Biochemist: The target is a DUF1884 domain-containing protein from Thermococcaceae: MSNKNNVSLHIIDLLTSTISELKEEGFEPDLILVGPEFKKYLSEEMIGMLKMKVYYIEELGSDAIIADSKYLGQLKKASKRISIEPLLKELEWEKVLKELPEIKEELE

The starting nanobody, numbered sequentially along its chain, is: QVQLQESGGGLVQAGGSLRLSCAASGRTSGILRMGWFRQAPGKEREFVAAIYWYSGSTNYADSVKGRFTISRDNAKNTVYLQMNSLKPEDTAVYYCAAQKISSGSYSFDYWGQGTQVTVSS

The two are predicted to dock like this:
């Protein structure tokens, strides 16, 4: 009944889609830098399944960075920065729309 | 740079069923969600259904819950909308849409040209 399970599923899609995009560009991502707010929605099982080195970086806040460590001199190309905030806002917006159907029509 | 092509629209009697397909081509890596929207004449485009690409988690508009089912086939880069118990109110152009991670805002930025669904009473 908790929204944590739904957010966790959305995080899996966010991570998997990001890894897929890096792989299409020729990289093999093997590390993730995680902010404390992003961390709240990651389970240890999820992290274990990714087989990635994990570093927790306070300054990242709601963000994470997925990177290929073999290309440290090219991190702008070999990494992608992602955020939990759009997923959280979307879930909150869905709750508001269900409670106020008239608003839903105007916002689309 | 992903291209979306809908198919499966047509004319159907109330109570009937249709199955829409949307094939994605081009740069399809990084798809986060795919979904369907619809727009009836003189109305705003409205959300119908969406599916997260890897987990398969789904969302539906209240007006279609229990009647429509969204699914995907990742090997074919295709999403489907099974529409059952159709009503005249479902008459609209149905648009396929996709979210890619590269958009940054995770908004639906990629759209097909639409397929007409007409439900006669």
């Amino acid at each position: 009944m908790s929204n944590k399970n739904n957010v966790s599923l959305h995080i899996i899609d966010l991570l998997t889609s990001t890894i897929s995009e890096l792989k299409e560009e020729g990289f093999e991502p093997d590390l993730i830098l995680v902010g404390p707010e992003f961390k709240k929605y990651l389970s240890e099982e999820m992290i274990g399944m990714l087989k990635m080195k994990v570093y927790y970086i306070e300054e990242l806040g709601s963000d994470a960075i997925i990177a290929d460590s073999k290309y440290l001199g090219q991190l702008k190309k070999a990494s992608k920065r992602i955020s939990i905030e759009p997923l959280l806002k979307e879930l909150e917006w869905e709750k508001v729309l269900k409670e106020l159907p008239e608003i839903k029509e105007e916002l689309e | 740079q992903v291209q979306l092509q809908e198919s499966g629209g047509g004319l159907v009697q109330a109570g009937g069923s249709l199955r829409l397909s949307c094939a994605a081509s081009g740069r399809t890596s990084g798809i986060l969600r795919m979904g369907w929207f619809r727009q009836a004449p003189g109305k705003e485009r409205e959300f119908v259904a969406a599916i997260y690409w890897y987990s398969g988690s789904t969302n539906y508009a209240d007006s279609v819950k229990g009647r429509f089912t969204i699914s995907r086939d990742n090997a074919k880069n295709t999403v489907y909308l099974q529409m059952n118990s159709l009503k005249p109110e479902d008459t609209a152009v149905y648009y396929c849409a996709a979210q890619k991670i590269s958009s940054g805002s995770y908004s639906f930025d990629y759209w097909g040209q639409g397929t007409q669904v007409t439900v006669s009473s």

Structural biologist: All structures and binding effects here are computed rather than measured.

Biochemist: What does R33Q, in the nanobody's CDR1, do?

Structural biologist: Predicted affinity stays about level, so the starting design remains the template, the best so far. R33 forms a salt bridge with the target's E90, while glutamine finds no steady partner and the pose shifts. The bridge seems dispensable here, perhaps because the shift compensates.

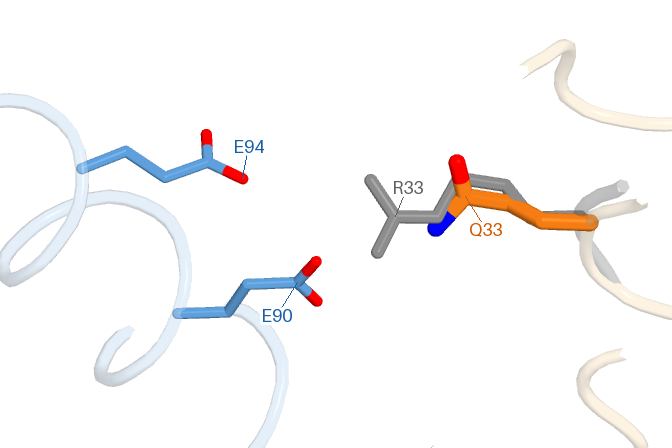
R33Q near the target's E90 and E94, with the old side chain gray, the new one orange and target residues blue. Throughout, dashed lines are the polar contacts of just the one model drawn; the text goes by what most predictions agree on, which may be fewer bonds.

Biochemist: And Y106W, in CDR3?

Structural biologist: Predicted affinity rises, and W106 joins the template. Tyrosine rests against the target's P86, whereas tryptophan also reaches L14 and L87. The larger ring probably covers this nonpolar patch better. Elsewhere, the binder's K100 gains a salt bridge to the target's E21, and its W53 loses a backbone hydrogen bond to the target's D13.

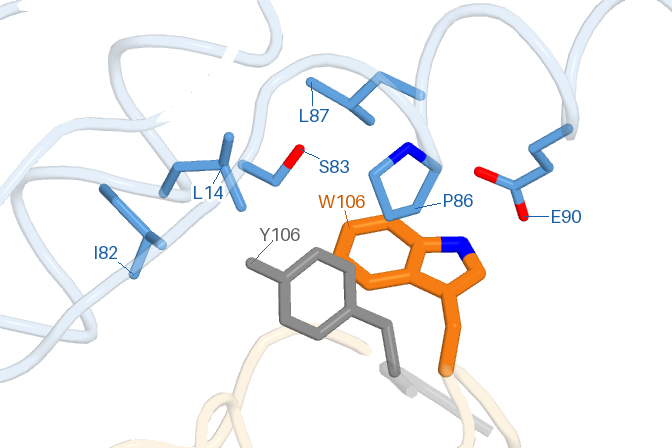
Y106W beside the target's L14, P86 and L87.

Biochemist: How do T28D, G30Y, Y52D and W106H fare together?

Structural biologist: They are predicted to destabilize the complex severely, and the template stays. No reliable pose emerges, so only the old contacts can guide us. The binder's T28 and G30 merely graze the target, but its Y52 lies against the target's H10, D13 and L87 and hydrogen-bonds to E90. Aspartate there would put negative charge near acidic residues, and histidine at 106 offers less nonpolar surface. Neither can be singled out.

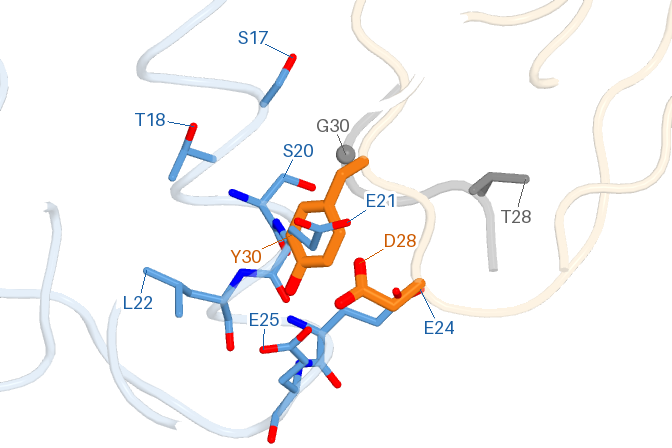
G30Y and T28D overlaid on the template's pose, near the target's S17, S20, E21 and E24.

Biochemist: What about L32H alone, in CDR1?

Structural biologist: Predicted affinity falls sharply, so leucine stays. It nestles against the target's D13 and L14, and with histidine the nanobody has no convincing placement. A flat, polar ring may fit poorly where a branched hydrocarbon meets the target's helix.

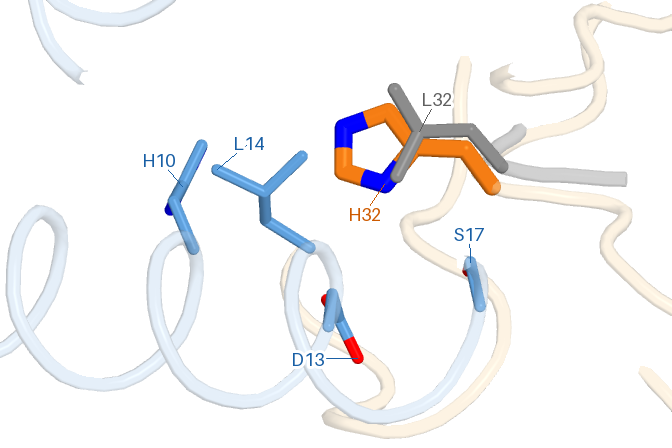
L32H with the target's H10, D13, L14 and S17.

Biochemist: Suppose we combine S29T, Y52D, S55R and I101T.

Structural biologist: Predicted affinity drops steeply, and none is kept. In the template, S29 hydrogen-bonds to the target's S20 and E24, S55 to its D13, and I101 leans on its L14, S17, E21 and I82. The variant's pose is uncertain. Arginine may crowd the site around D13, and Y52D again removes an aromatic ring, but these causes are inseparable.

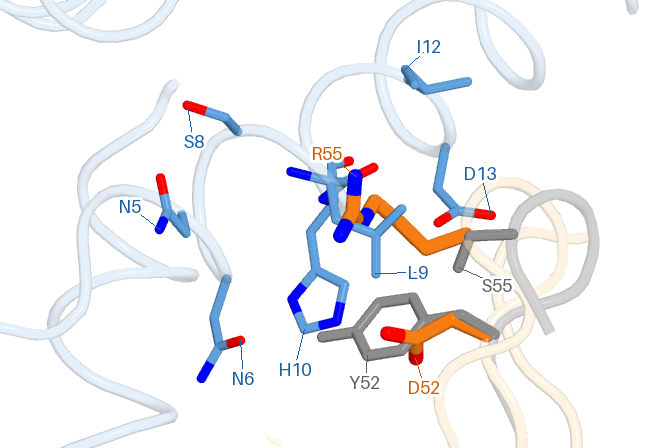
S55R and Y52D on the template's pose, near the target's L9, H10, I12 and D13.

Biochemist: What happens with Y52W, in CDR2?

Structural biologist: It is predicted to stabilize the complex greatly, and becomes part of the template. Tryptophan meets the same target residues, H10, D13 and L87, but gives up tyrosine's hydrogen bond to E90, which the binder's W106 now engages. The binder also loses the hydrogen bond from S57 to the target's H10, and K100's salt bridge. The broader ring may fill the space better, though the contacts alone don't explain so large a gain.

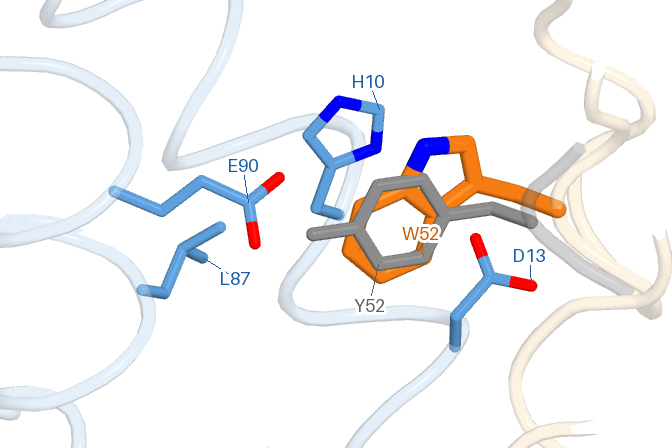
Y52W among the target's H10, D13, L87 and E90.

Biochemist: And I101V, in CDR3?

Structural biologist: Predicted affinity is essentially unchanged, so the template keeps isoleucine. That residue touches the target's S17, E21 and I82, while the shorter valine retains only S17. The binder's K100 regains its salt bridge to E21, possibly offsetting the lost packing.

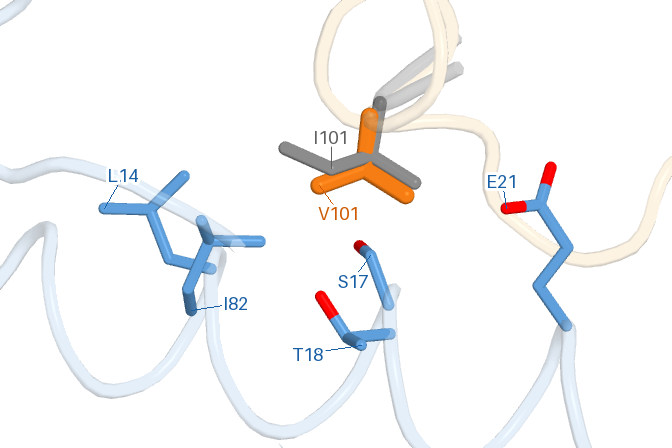
I101V near the target's S17, E21 and I82.

Biochemist: What comes of Y54R, S57K, S102K and W106Y?

Structural biologist: The set is predicted to destabilize the complex strongly and is dropped. The template's Y54 lies along the target's T16 and S17, its S57 touches L9, and its S102 hydrogen-bonds to E21. No trustworthy pose shows what replaces those contacts. Positive charge might seem suited to this acidic surface, but long side chains need room, and W106Y also undoes an earlier gain.

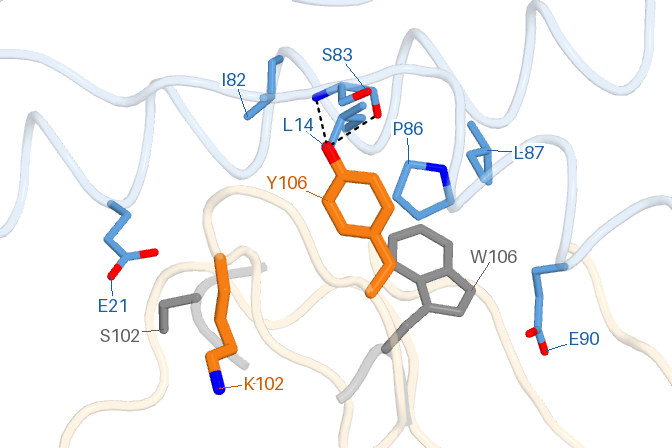
W106Y and S102K with the target's L14, E21, P86, L87 and E90.

Biochemist: How does R33Y do?

Structural biologist: Predicted affinity falls a long way, and arginine stays. Its salt bridge to the target's E90 is no longer possible, and the nanobody finds no dependable pose. Since glutamine is tolerated in the starting design, lost charge may not be the whole explanation. The rigid ring could clash, or this template could rely more on the bridge.

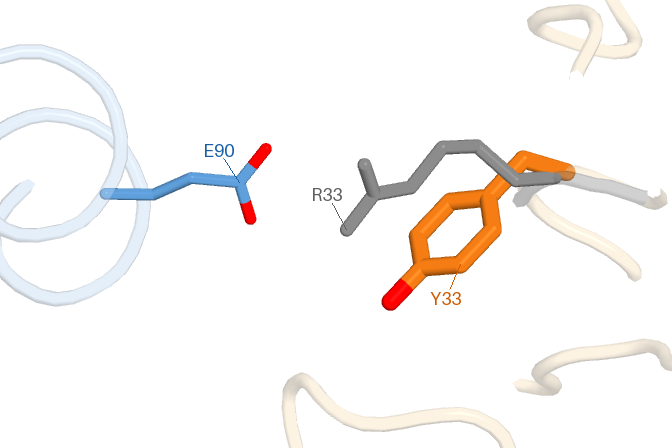
R33Y superimposed on the template's pose, beside the target's E90.

Biochemist: Take G30K, L32V, Y54R and S55K together.

Structural biologist: Predicted affinity plunges, leaving the template as it is. Binder residues 32, 54 and 55 all meet the target's D13 in the template, the latter two through backbone hydrogen bonds. Shortening the leucine and adding long, charged side chains might disturb that fit, but the variant's placement is too uncertain to say.

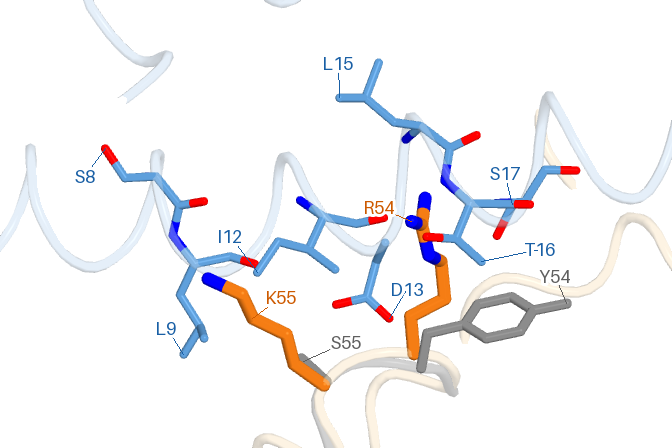
Y54R and S55K placed on the template's pose, near the target's I12, D13, T16 and S17.

Biochemist: What about S55D by itself, in CDR2?

Structural biologist: It is predicted to destabilize the complex badly, so it is not adopted. Serine hydrogen-bonds to the target's D13 through both backbone and side chain, and the variant has no credible pose. Aspartate replaces a hydroxyl donor with a negative charge next to another carboxylate, so repulsion is a likely cause.

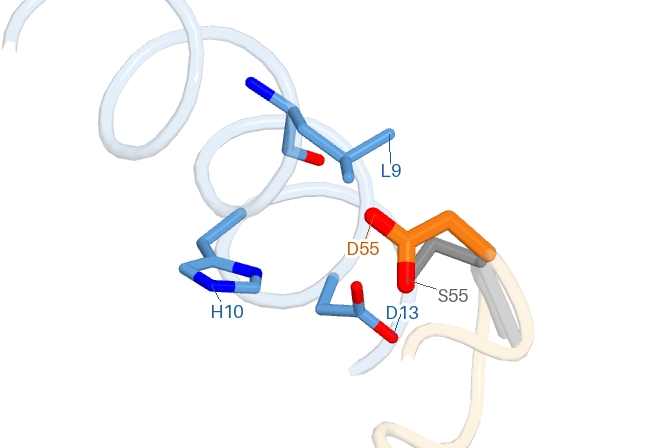
S55D overlaid on the template's pose, with the target's L9, H10 and D13.

Biochemist: And S29A, L32Q, S55G and W106P?

Structural biologist: There is a large fall in predicted affinity, and the template stands. The edits remove the hydroxyls that bond to the target's S20, E24 and D13, make binder position 32 polar, and take away the ring covering the target's L14, P86 and L87. Proline may also reshape CDR3. With the pose unresolved, any of these could contribute.

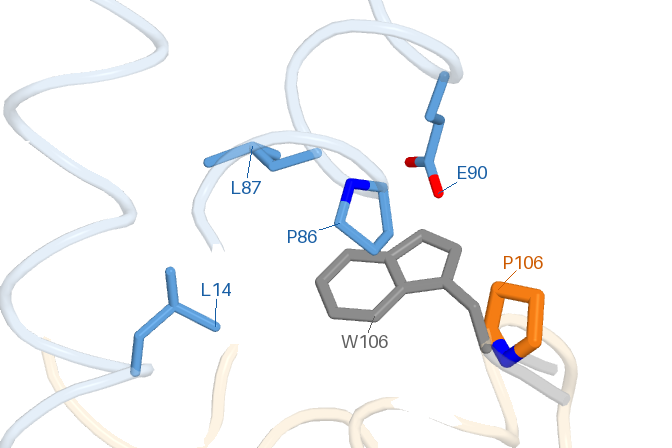
W106P on the template's pose, near the target's L14, P86, L87 and E90.

Biochemist: Where do L32V, W52L, S55R and S57I lead?

Structural biologist: To much lower predicted affinity, so all are discarded. The binding geometry is again unclear. Smaller side chains at binder positions 32 and 52 could leave gaps against the target's L14, H10 and L87, while larger ones at 55 and 57 could crowd its D13 and L9. This trial can't separate those effects.

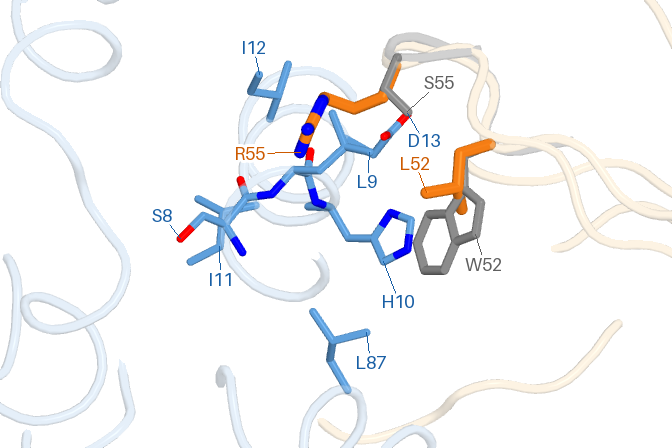
S55R and W52L superimposed on the template's pose, near the target's L9, H10, D13 and L87.

Biochemist: What does R33D do?

Structural biologist: Predicted affinity falls heavily, and R33 is retained. The salt bridge to the target's E90 disappears, and the nanobody adopts a different pose, with D33 hydrogen-bonded to the backbone of the target's G73. Repulsion from E90 plausibly disfavors the original arrangement, which would explain why aspartate fares worse than neutral glutamine, although their templates differ.

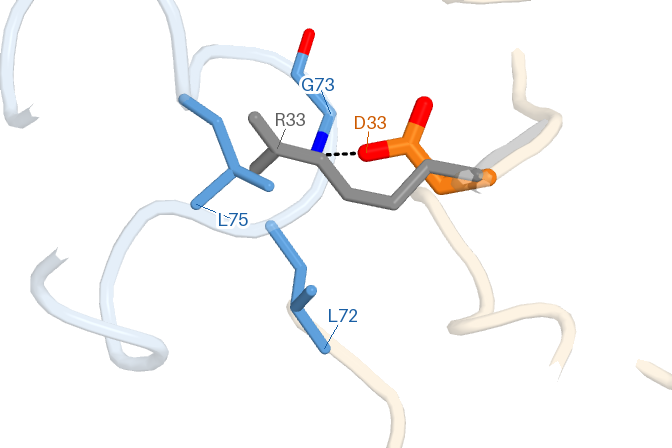
R33D near the target's L72, G73 and L75, with the template laid onto the new pose.

Biochemist: How about Y54N, S55T, S57T and I101V?

Structural biologist: Together they are predicted to stabilize the complex, and all enter the template. The binder's N54 keeps the backbone hydrogen bond to the target's D13 and adds bonds to D13's side chain and backbone and to S17. T55 preserves serine's bonds while settling against the target's I12 and D13. T57 touches the target's H10 instead of L9, and V101 meets its S17 and E21.

Elsewhere, the binder's S29 gains a backbone bond to the target's E24, K100 pairs with E21 again, and W106 loses touch with L14. Compact polar groups appear to suit the surface around D13, but no single edit can be credited, and I101V alone makes little difference.

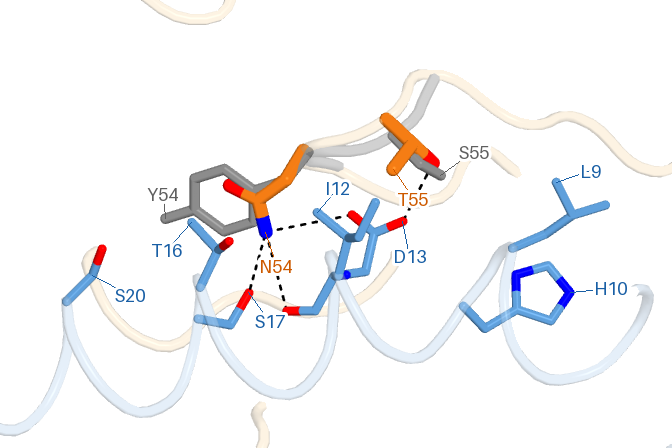
Y54N and T55 from S55T beside the target's I12, D13, T16 and S17.

Biochemist: And S29R, G30R, N54Y and W106R?

Structural biologist: Predicted affinity declines drastically, and the template is kept. No well-defined pose results. The edits remove the binder's serine hydroxyl at the target's E24, its asparagine amide at D13 and S17, and its tryptophan ring at P86 and L87. The arginines apparently can't compensate, despite the nearby glutamates, though each edit's share is unknown.

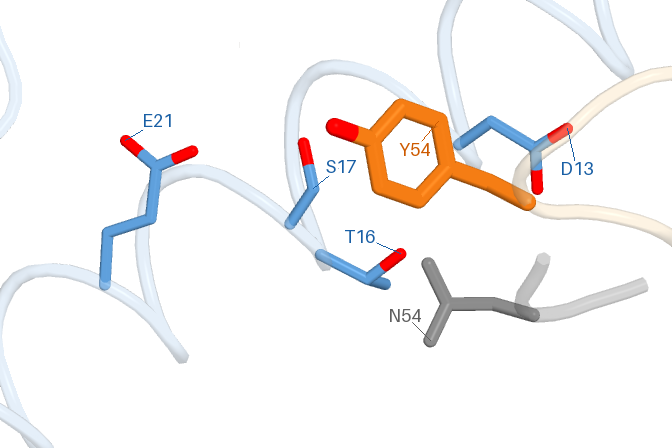
N54Y with the target's D13, T16, S17 and E21.

Biochemist: Which design comes out best overall?

Structural biologist: The one carrying Y52W, Y54N, S55T, S57T, I101V and Y106W. Its predicted affinity is far above the starting design's, and its interface is modelled with confidence: QVQLQESGGGLVQAGGSLRLSCAASGRTSGILRMGWFRQAPGKEREFVAAIWWNTGTTNYADSVKGRFTISRDNAKNTVYLQMNSLKPEDTAVYYCAAQKVSSGSWSFDYWGQGTQVTVSS

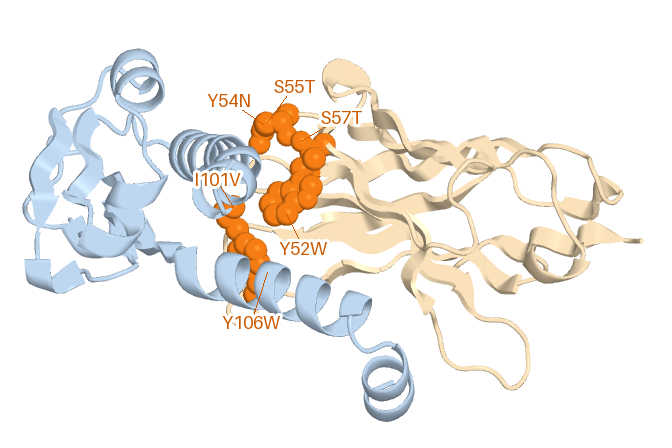
The final complex, with the target pale blue, the binder pale orange and side chains that differ from the start as orange spheres.

Biochemist: So what does this target want from a binder?

Structural biologist: The predictions favor large aromatic side chains at binder positions 52 and 106, where tryptophans cover the target's H10, P86 and L87. Each has support from a single edit. They also favor leucine at 32, against the target's D13 and L14, and compact, neutral hydrogen-bonding residues at 54 and 55 around D13, although N54 and T55 are supported only as part of a group.

Around that core, the binder's R27 and S29 engage the target's E24, its K100 and S102 engage E21, and its R33 pairs with E90. The backbone of its I31 bonds to the target's S17, and position 101 accepts isoleucine or valine.

The predictions argue against aspartate at binder positions 33 or 55, tyrosine at 33 and histidine at 32. Combinations that shrink the aromatic residues or add lysine and arginine to the loops also fare poorly, so on this acidic surface, fit appears to matter more than extra positive charge.